Mutating an antibody Fv against a DUF6894 protein

The target is a DUF6894 domain-containing protein from Rhizobiaceae, possibly just one domain of it.

Target sequence: MTKYFFRVKLPDGSVQESFEAEFATSAEARSEAVRAAREMVSDGLWHGQPLANETFEIVSEEGETIEEVPFQSVVNFD

Starting Fv, numbered sequentially along each chain: VH: QVQLVQSGAEVKKPGASVKVSCKASGYSIMLIAIHWVRQAPGQGLEWIGEFQAAFGRANYNEKFKSKATMTVDTSTNTAYMELSSLRSEDTAVYYCASLANSGSYRGLDYWGQGTLVTVSS VL: DIQMTQSPSSLSASVGDRVTITCSASSSIKYSYWYQQKPGKAPKLLIYDTSNLQSGVPSRFSGSGSGTDYTFTISSLQPEDIATYYCQQSDSKPRTFGQGTKVEIK

A model of the two together, with the target as the first chain:
Amino acid sequence: MTKYFFRVKLPDGSVQESFEAEFATSAEARSEAVRAAREMVSDGLWHGQPLANETFEIVSEEGETIEEVPFQSVVNFD
Amino acid sequence: QVQLVQSGAEVKKPGASVKVSCKASGYSIMLIAIHWVRQAPGQGLEWIGEFQAAFGRANYNEKFKSKATMTVDTSTNTAYMELSSLRSEDTAVYYCASLANSGSYRGLDYWGQGTLVTVSS
Amino acid sequence: DIQMTQSPSSLSASVGDRVTITCSASSSIKYSYWYQQKPGKAPKLLIYDTSNLQSGVPSRFSGSGSGTDYTFTISSLQPEDIATYYCQQSDSKPRTFGQGTKVEIK
């Protein structure tokens, strides 16, 4: 199990919130992060506070960004 | 500016259960992990576990695995910890806390005010 | 589980004194964390990743160390620094704290 850091980045590059979680591989961490981002959008986090410009980001223990999931990329506006 | 506000003090008899709430405001609970820490009177801090709402995952300290159950209700932005089969040694202040720190992913930066649970016959 | 052992368990010092608290881990860790707790209040994070000051923390607080041995220092003790201080490791689960060091003014 390897530690990964998950954070929400604003367009200016600043970080709003963060937490750590462990996954067996970076591919698993990325897959779970994409699923979590979709759930956040689907759960109505857009009500009154849209997530259009924020990015859900996976960072390695060494500080390297492994994956970025823009909330815009998973949003369905009907 | 995450704020964590906990439910009020509880007095319970041995064998009962209690559910402590931790309401997050200023940010979605889906975007943080909620940690639970206890402090018995005059004692140090003990990590009970964490719940990661984004992944639906709980990680428990083995010492508390049969005692504590952590959950989250995303619709009310509230974390819960239920303590079962209470005994007098479960008397403590219970804190919720979060790692939401831009400079550190591992430090507990935001803390609730604490909930005193007293177990007495 | 990684045990964190603080020393001393309590101390009494004068305003302006240098105060040093040590924390020893039962096995090697990457980083230590230091918290201040005043009576009736939740802990407050002061030092993260061994040596970095949390935002808004006075520069008289500092941390250092590596491996199993970590140190927290108050360069010039102030009256408002009366509190209990805890070290913590987050390198492995369960996350563990030292037993605390109570700091008082003479």
């Amino acid at each position: 199990m390897t530690k990964y850091f998950f954070r929400v980045k604003l367009p200016d590059g600043s970080v709003q919130e963060s937490f750590e979680a462990e996954f067996a591989t970076s591919a698993e961490a990325r897959s779970e992060a994409v699923r979590a981002a979709r759930e956040m959008v689907s759960d109505g986090l857009w009500h009154g506070q849209p997530l259009a410009n924020e990015t859900f980001e996976i960072v390695s223990e060494e500080g390297e960004t492994i994956e970025e999931v823009p909330f815009q990329s998973v949003v369905n506006f009907d | 500016q995450v704020q964590l506000v906990q439910s009020g003090a509880e007095v319970k008899k041995p064998g009962a259960s209690v559910k402590v709430s931790c309401k997050a405001s200023g940010y979605s609970i889906m975007l943080i992990a909620i940690h639970w820490v206890r402090q018995a009177p005059g004692q140090g801090l003990e990590w009970i576990g964490e719940f990661q709402a984004a992944f639906g995952r709980a990680n428990y300290n083995e010492k508390f695995k049969s005692k504590a159950t952590m959950t989250v209700d995303t619709s009310t932005n509230t974390a819960y910890m239920e303590l079962s089969s209470l005994r007098s040694e479960d008397t403590a202040v219970y804190y919720c806390a979060s790692l939401a720190n831009s400079g550190s992913y591992r430090g507990l930066d935001y803390w609730g005010q604490g909930t005193l649970v007293t177990v007495s016959s | 589980d990684i045990q964190m052992t603080q020393s001393p368990s309590s101390l009494s010092a004068s305003v302006g004194d240098r105060v040093t608290i040590t924390c020893s881990a039962s096995s090697s860790i990457k980083y230590s964390y230091w918290y201040q707790q005043k009576p009736g209040k939740a802990p407050k994070l002061l030092i993260y990743d061994t040596s970095n000051l949390q935002s808004g923390v006075p520069s008289r607080f500092s941390g250092s160390g590596s491996g199993t041995d970590y140190t927290f220092t108050i360069s010039s003790l102030q009256p408002e620094d009366i509190a209990t201080y805890y070290c913590q490791q987050s390198d492995s689960k369960p996350r563990t704290f030292g037993q605390g060091t109570k700091v008082e003014i003479k």

All structures and binding effects here are computed predictions rather than measurements.

Trial 1. With heavy-chain Leu31Val and Arg106Leu, predicted affinity falls below that of the starting design, our first reference. Leu31 (CDR-H1) lies against target Val8 and Met40, while Arg106 (CDR-H3) rests on target Phe5 and forms a salt bridge with Glu20. The variant cannot be placed reliably. Valine's shorter reach or the missing charge could be responsible.

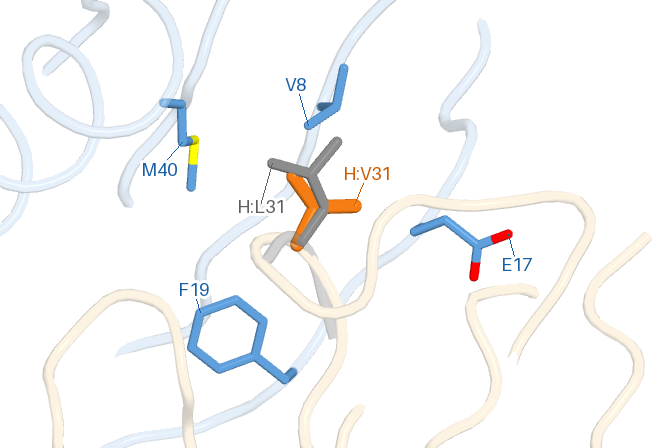
Heavy-chain Leu31Val overlaid on the reference pose near target Val8 and Met40, with the old side chain gray, the new one orange and target residues blue. Throughout, dashed lines are the polar contacts of just the one model drawn; the text counts only contacts that most of the models share.

Trial 2. Heavy-chain Arg106His with light-chain Lys30Leu gives a large predicted loss. No dependable pose emerges. Histidine is shorter than arginine and mostly neutral, so it probably cannot keep the salt bridge to target Glu20. Leucine also removes a positive charge from CDR-L1, where Lys30 grazes target Glu61.

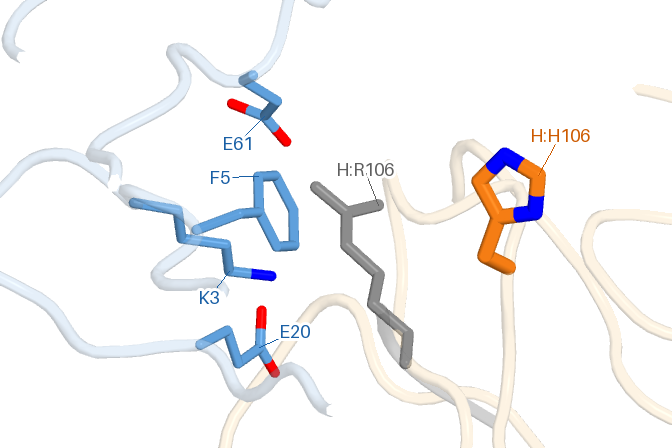
Heavy-chain Arg106His overlaid on the reference pose near target Phe5 and Glu20.

Trial 3. Heavy-chain Tyr27Asp and Ala33Ile make the Fv much less likely to bind, by the model. In the reference, these CDR-H1 residues sit against target Gln16 and Phe19, respectively. The new pose is uncertain, but aspartate brings negative charge toward an acidic target, and isoleucine may crowd Phe19.

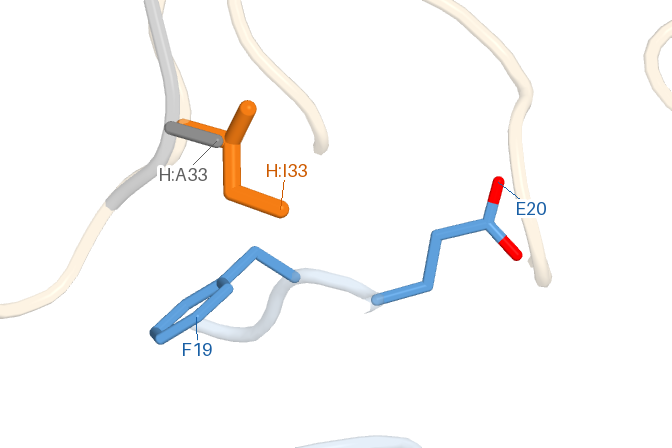
Heavy-chain Ala33Ile overlaid on the reference pose beside target Phe19 and Glu20.

Trial 4. Heavy-chain Tyr27Trp plus light-chain Arg95Tyr leaves predicted affinity about level. The larger ring keeps target Gln16 and reaches Val8 and Trp46. In CDR-L3, Tyr95 replaces a salt bridge to target Glu20 with a hydrogen bond, while heavy-chain Arg57 slips off target Phe23. These changes may cancel, and the reference stays.

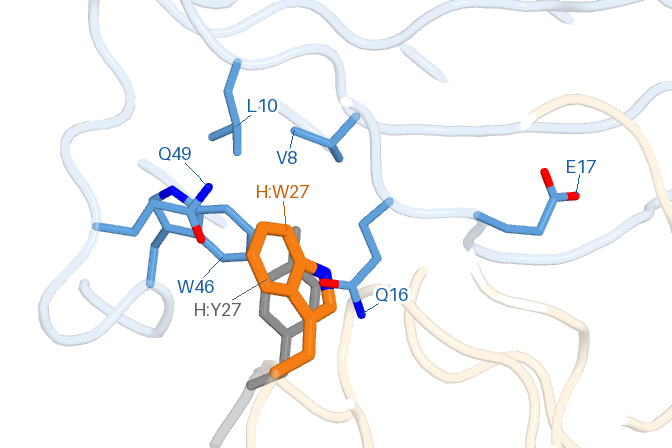
Heavy-chain Tyr27Trp with target Val8, Gln16 and Trp46.

Trial 5. Heavy-chain Tyr110Lys alone brings no real predicted change and is not kept. Neither side chain at this CDR-H3 position touches the target consistently, which probably explains the tolerance. Heavy-chain Leu31 loses contact with target Val8 at no evident cost.

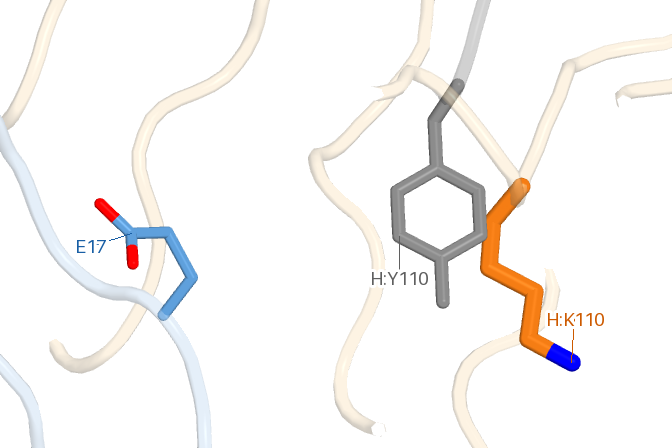
Heavy-chain Tyr110Lys near target Glu17.

Trial 6. For heavy-chain Phe55Leu and Tyr110Ser, predicted affinity falls sharply. Phe55 (CDR-H2) nestles between a target helix (Glu32, Ala36) and strands (Phe6, Phe19, Ala21), and the variant has no trustworthy pose. Since position 110 tolerates lysine, I suspect the loss of the Phe55 ring, although this pair cannot prove it.

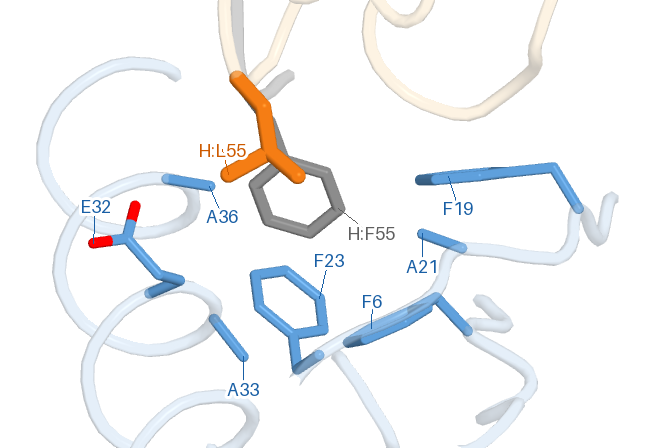
Heavy-chain Phe55Leu overlaid on the reference pose among target Phe6, Phe19, Ala21 and Ala36.

Trial 7. Heavy-chain Ala54Val with Ala100Lys is a predicted loss. Ala54 (CDR-H2) only brushes target Phe19, Ala36 and Met40, whereas valine presses against Phe19 and Met40. Lys100 (CDR-H3) gives up alanine's faint touch on target Glu17 and finds no steady partner. These contacts do not readily explain the decline.

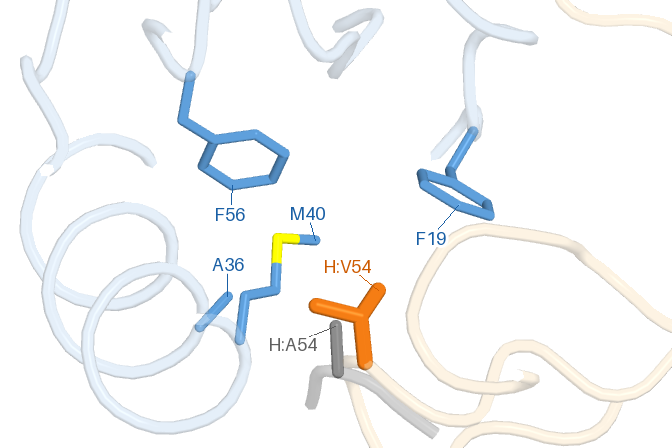
Heavy-chain Ala54Val with target Phe19, Ala36 and Met40.

Trial 8. Carrying heavy-chain Tyr27His and Ile32Trp, the Fv is less likely to bind, by the model. His27 stays against target Gln16 and adds a hydrogen bond to it. Ile32 (CDR-H1) only skims target Glu17, and tryptophan merely skims Gln16 and Glu17. Its bulk may be awkward here, though the contacts show no clear cause.

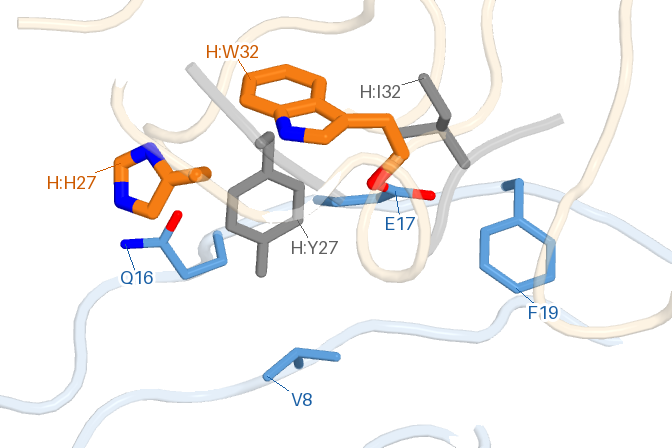
Heavy-chain Tyr27His and Ile32Trp near target Gln16 and Glu17.

Trial 9. Heavy-chain Ala54Pro and light-chain Ser90Lys yield a predicted gain, and both enter the reference. Proline firms up alanine's light contact with target Phe19 and Met40. Valine does so too, so any advantage may come from proline's compact ring or its restraint on the loop. Lys90 (CDR-L3) grazes target Lys3, as serine does, and now Glu20, where its charge could help.

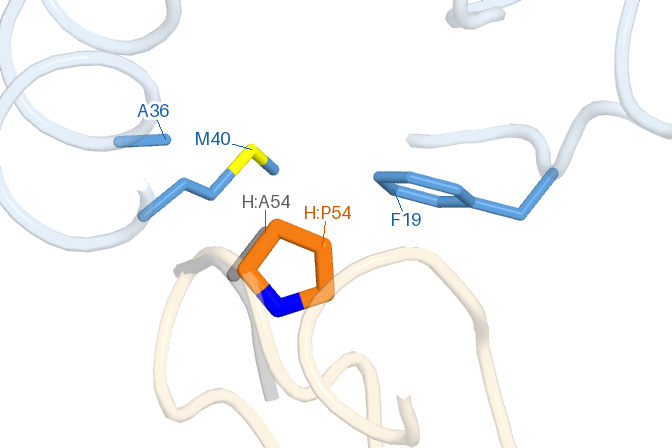
Heavy-chain Ala54Pro with target Phe19, Ala36 and Met40.

Trial 10. Heavy-chain Tyr27Leu and Pro54Val produce a large predicted loss. Leucine still meets target Gln16, and valine keeps Phe19 and Met40 while adding Ala36, so the contacts offer no explanation. Both Val54 variants lose, hinting that it suits the loop poorly, but each carries a second mutation.

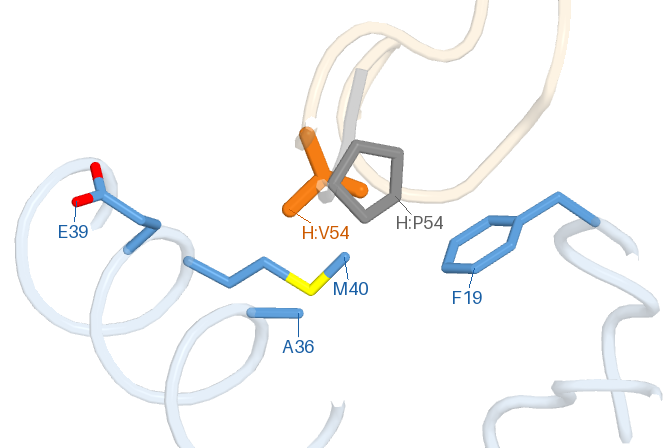
Heavy-chain Pro54Val with target Phe19, Ala36 and Met40.

Trial 11. With heavy-chain Phe55Tyr and Leu99Ile, the Fv is far less likely to bind, by the model. Its placement becomes unreliable. The largely nonpolar pocket around Phe55, which now includes target Phe23, may not accommodate a hydroxyl. Leu99 has only marginal contact with target Ser18, but isoleucine could disturb the base of CDR-H3.

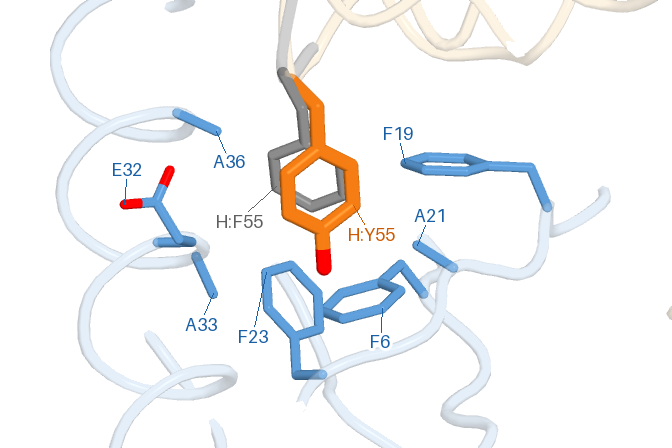
Heavy-chain Phe55Tyr overlaid on the reference pose among target Phe6, Phe19, Phe23 and Ala36.

Trial 12. Heavy-chain Met30Phe and Pro54Leu send predicted affinity steeply down. Met30 (CDR-H1) and Pro54 both lean on target Met40, and Pro54 also on Phe19. The model finds no convincing arrangement for the variant, perhaps because the bulkier side chains crowd the same stretch of helix.

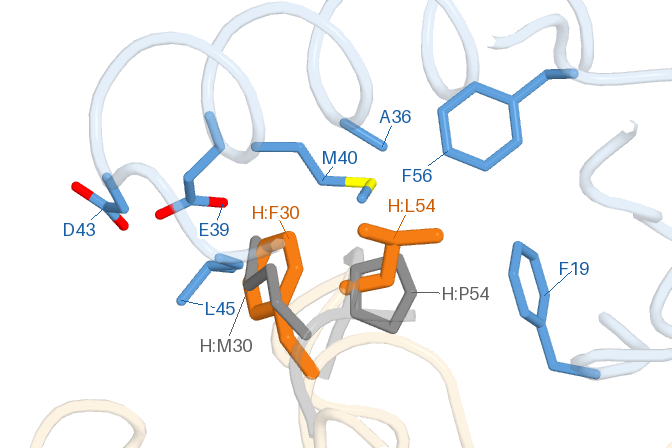
Heavy-chain Pro54Leu and Met30Phe near target Phe19, Glu39 and Met40.

Trial 13. With heavy-chain Gly103Leu and light-chain Arg95Tyr, predicted affinity rises, and this becomes the reference. Glycine has no lasting contact, whereas leucine extends from CDR-H3 onto the hydrophobic target residues Phe5 and Val59. Tyr95 again trades the salt bridge to target Glu20 for a hydrogen bond. The pose shifts, bringing heavy-chain Tyr27 and Tyr110 against target Glu17. Trial 4 also has Tyr95 and shows no gain, which points toward Leu103 without isolating it.

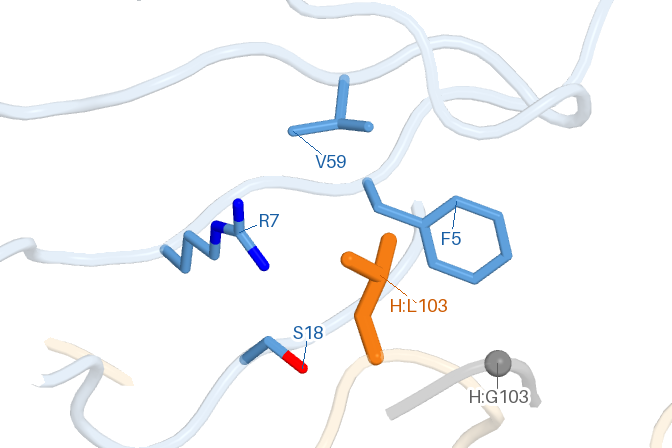
Heavy-chain Gly103Leu with target Phe5 and Val59.

Trial 14. Heavy-chain Ile32Gly alone gives a predicted gain and joins the reference. By now isoleucine rests against target Glu17, whereas glycine only brushes Glu17 and Phe19. Heavy-chain Leu31 takes up contact with Glu17 as Tyr110 leaves it, and light-chain Tyr95 settles against target Glu20. Less bulk or more flexibility may let the neighbors seat better, which fits the loss with Trp32 in trial 8.

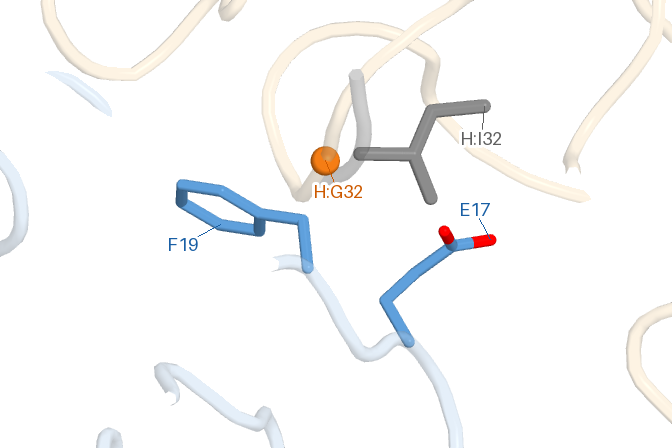
Heavy-chain Ile32Gly near target Glu17 and Phe19.

Trial 15. Heavy-chain Ser102Pro makes binding much less likely, by the model. Proline contacts target Phe5 more fully than serine does, but the pose moves and heavy-chain Arg57 loses its hydrogen bond to the backbone of target Glu22. Constraining CDR-H3 here probably costs more than the local contact returns.

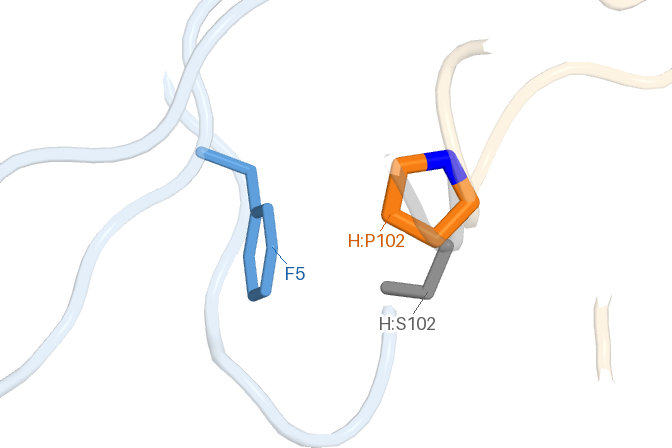
Heavy-chain Ser102Pro beside target Phe5.

The best design comes from trial 14 and carries heavy-chain Ile32Gly, Ala54Pro and Gly103Leu with light-chain Ser90Lys and Arg95Tyr. It is predicted to bind far better than the start, with moderate confidence in the interface.

Final sequence: VH: QVQLVQSGAEVKKPGASVKVSCKASGYSIMLGAIHWVRQAPGQGLEWIGEFQAPFGRANYNEKFKSKATMTVDTSTNTAYMELSSLRSEDTAVYYCASLANSLSYRGLDYWGQGTLVTVSS VL: DIQMTQSPSSLSASVGDRVTITCSASSSIKYSYWYQQKPGKAPKLLIYDTSNLQSGVPSRFSGSGSGTDYTFTISSLQPEDIATYYCQQKDSKPYTFGQGTKVEIK

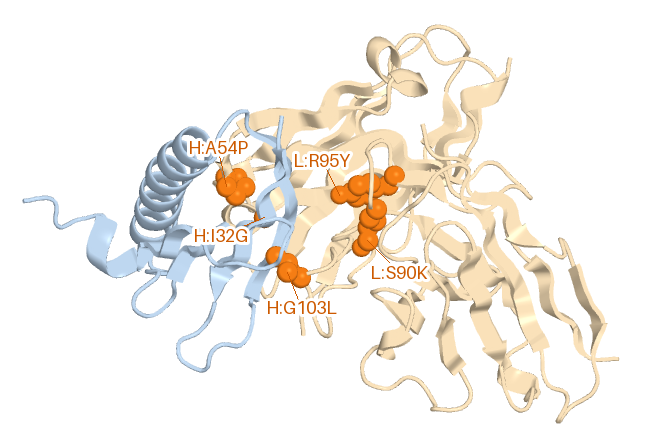
The final complex, with the target pale blue, the Fv pale orange and side chains that differ from the start as orange spheres.

The predictions favor nonpolar cover of two target patches. Around target Phe6, Phe19, Ala36 and Met40, that means heavy-chain Phe55, compact residues at 33 and 54 (alanine and proline), and aliphatic Met30 and Leu31. At target Phe5 and Val59, it means a hydrophobic side chain such as heavy-chain Leu103.

Polar partners complete the modelled interface. Heavy-chain Gln52 and Arg57 hydrogen-bond to the backbone of target Glu20 and Glu22. Light-chain Tyr95 hydrogen-bonds to target Glu20, and light-chain Lys30 forms a salt bridge with target Glu61.

On the heavy chain, the clearest predicted lessons are to prefer glycine at 32 and avoid proline at 102. Paired mutations also argue, less firmly, against replacing Phe55 or Arg106 (although its early contacts do not persist), adding bulk at 30 or 33, or putting valine or leucine at 54.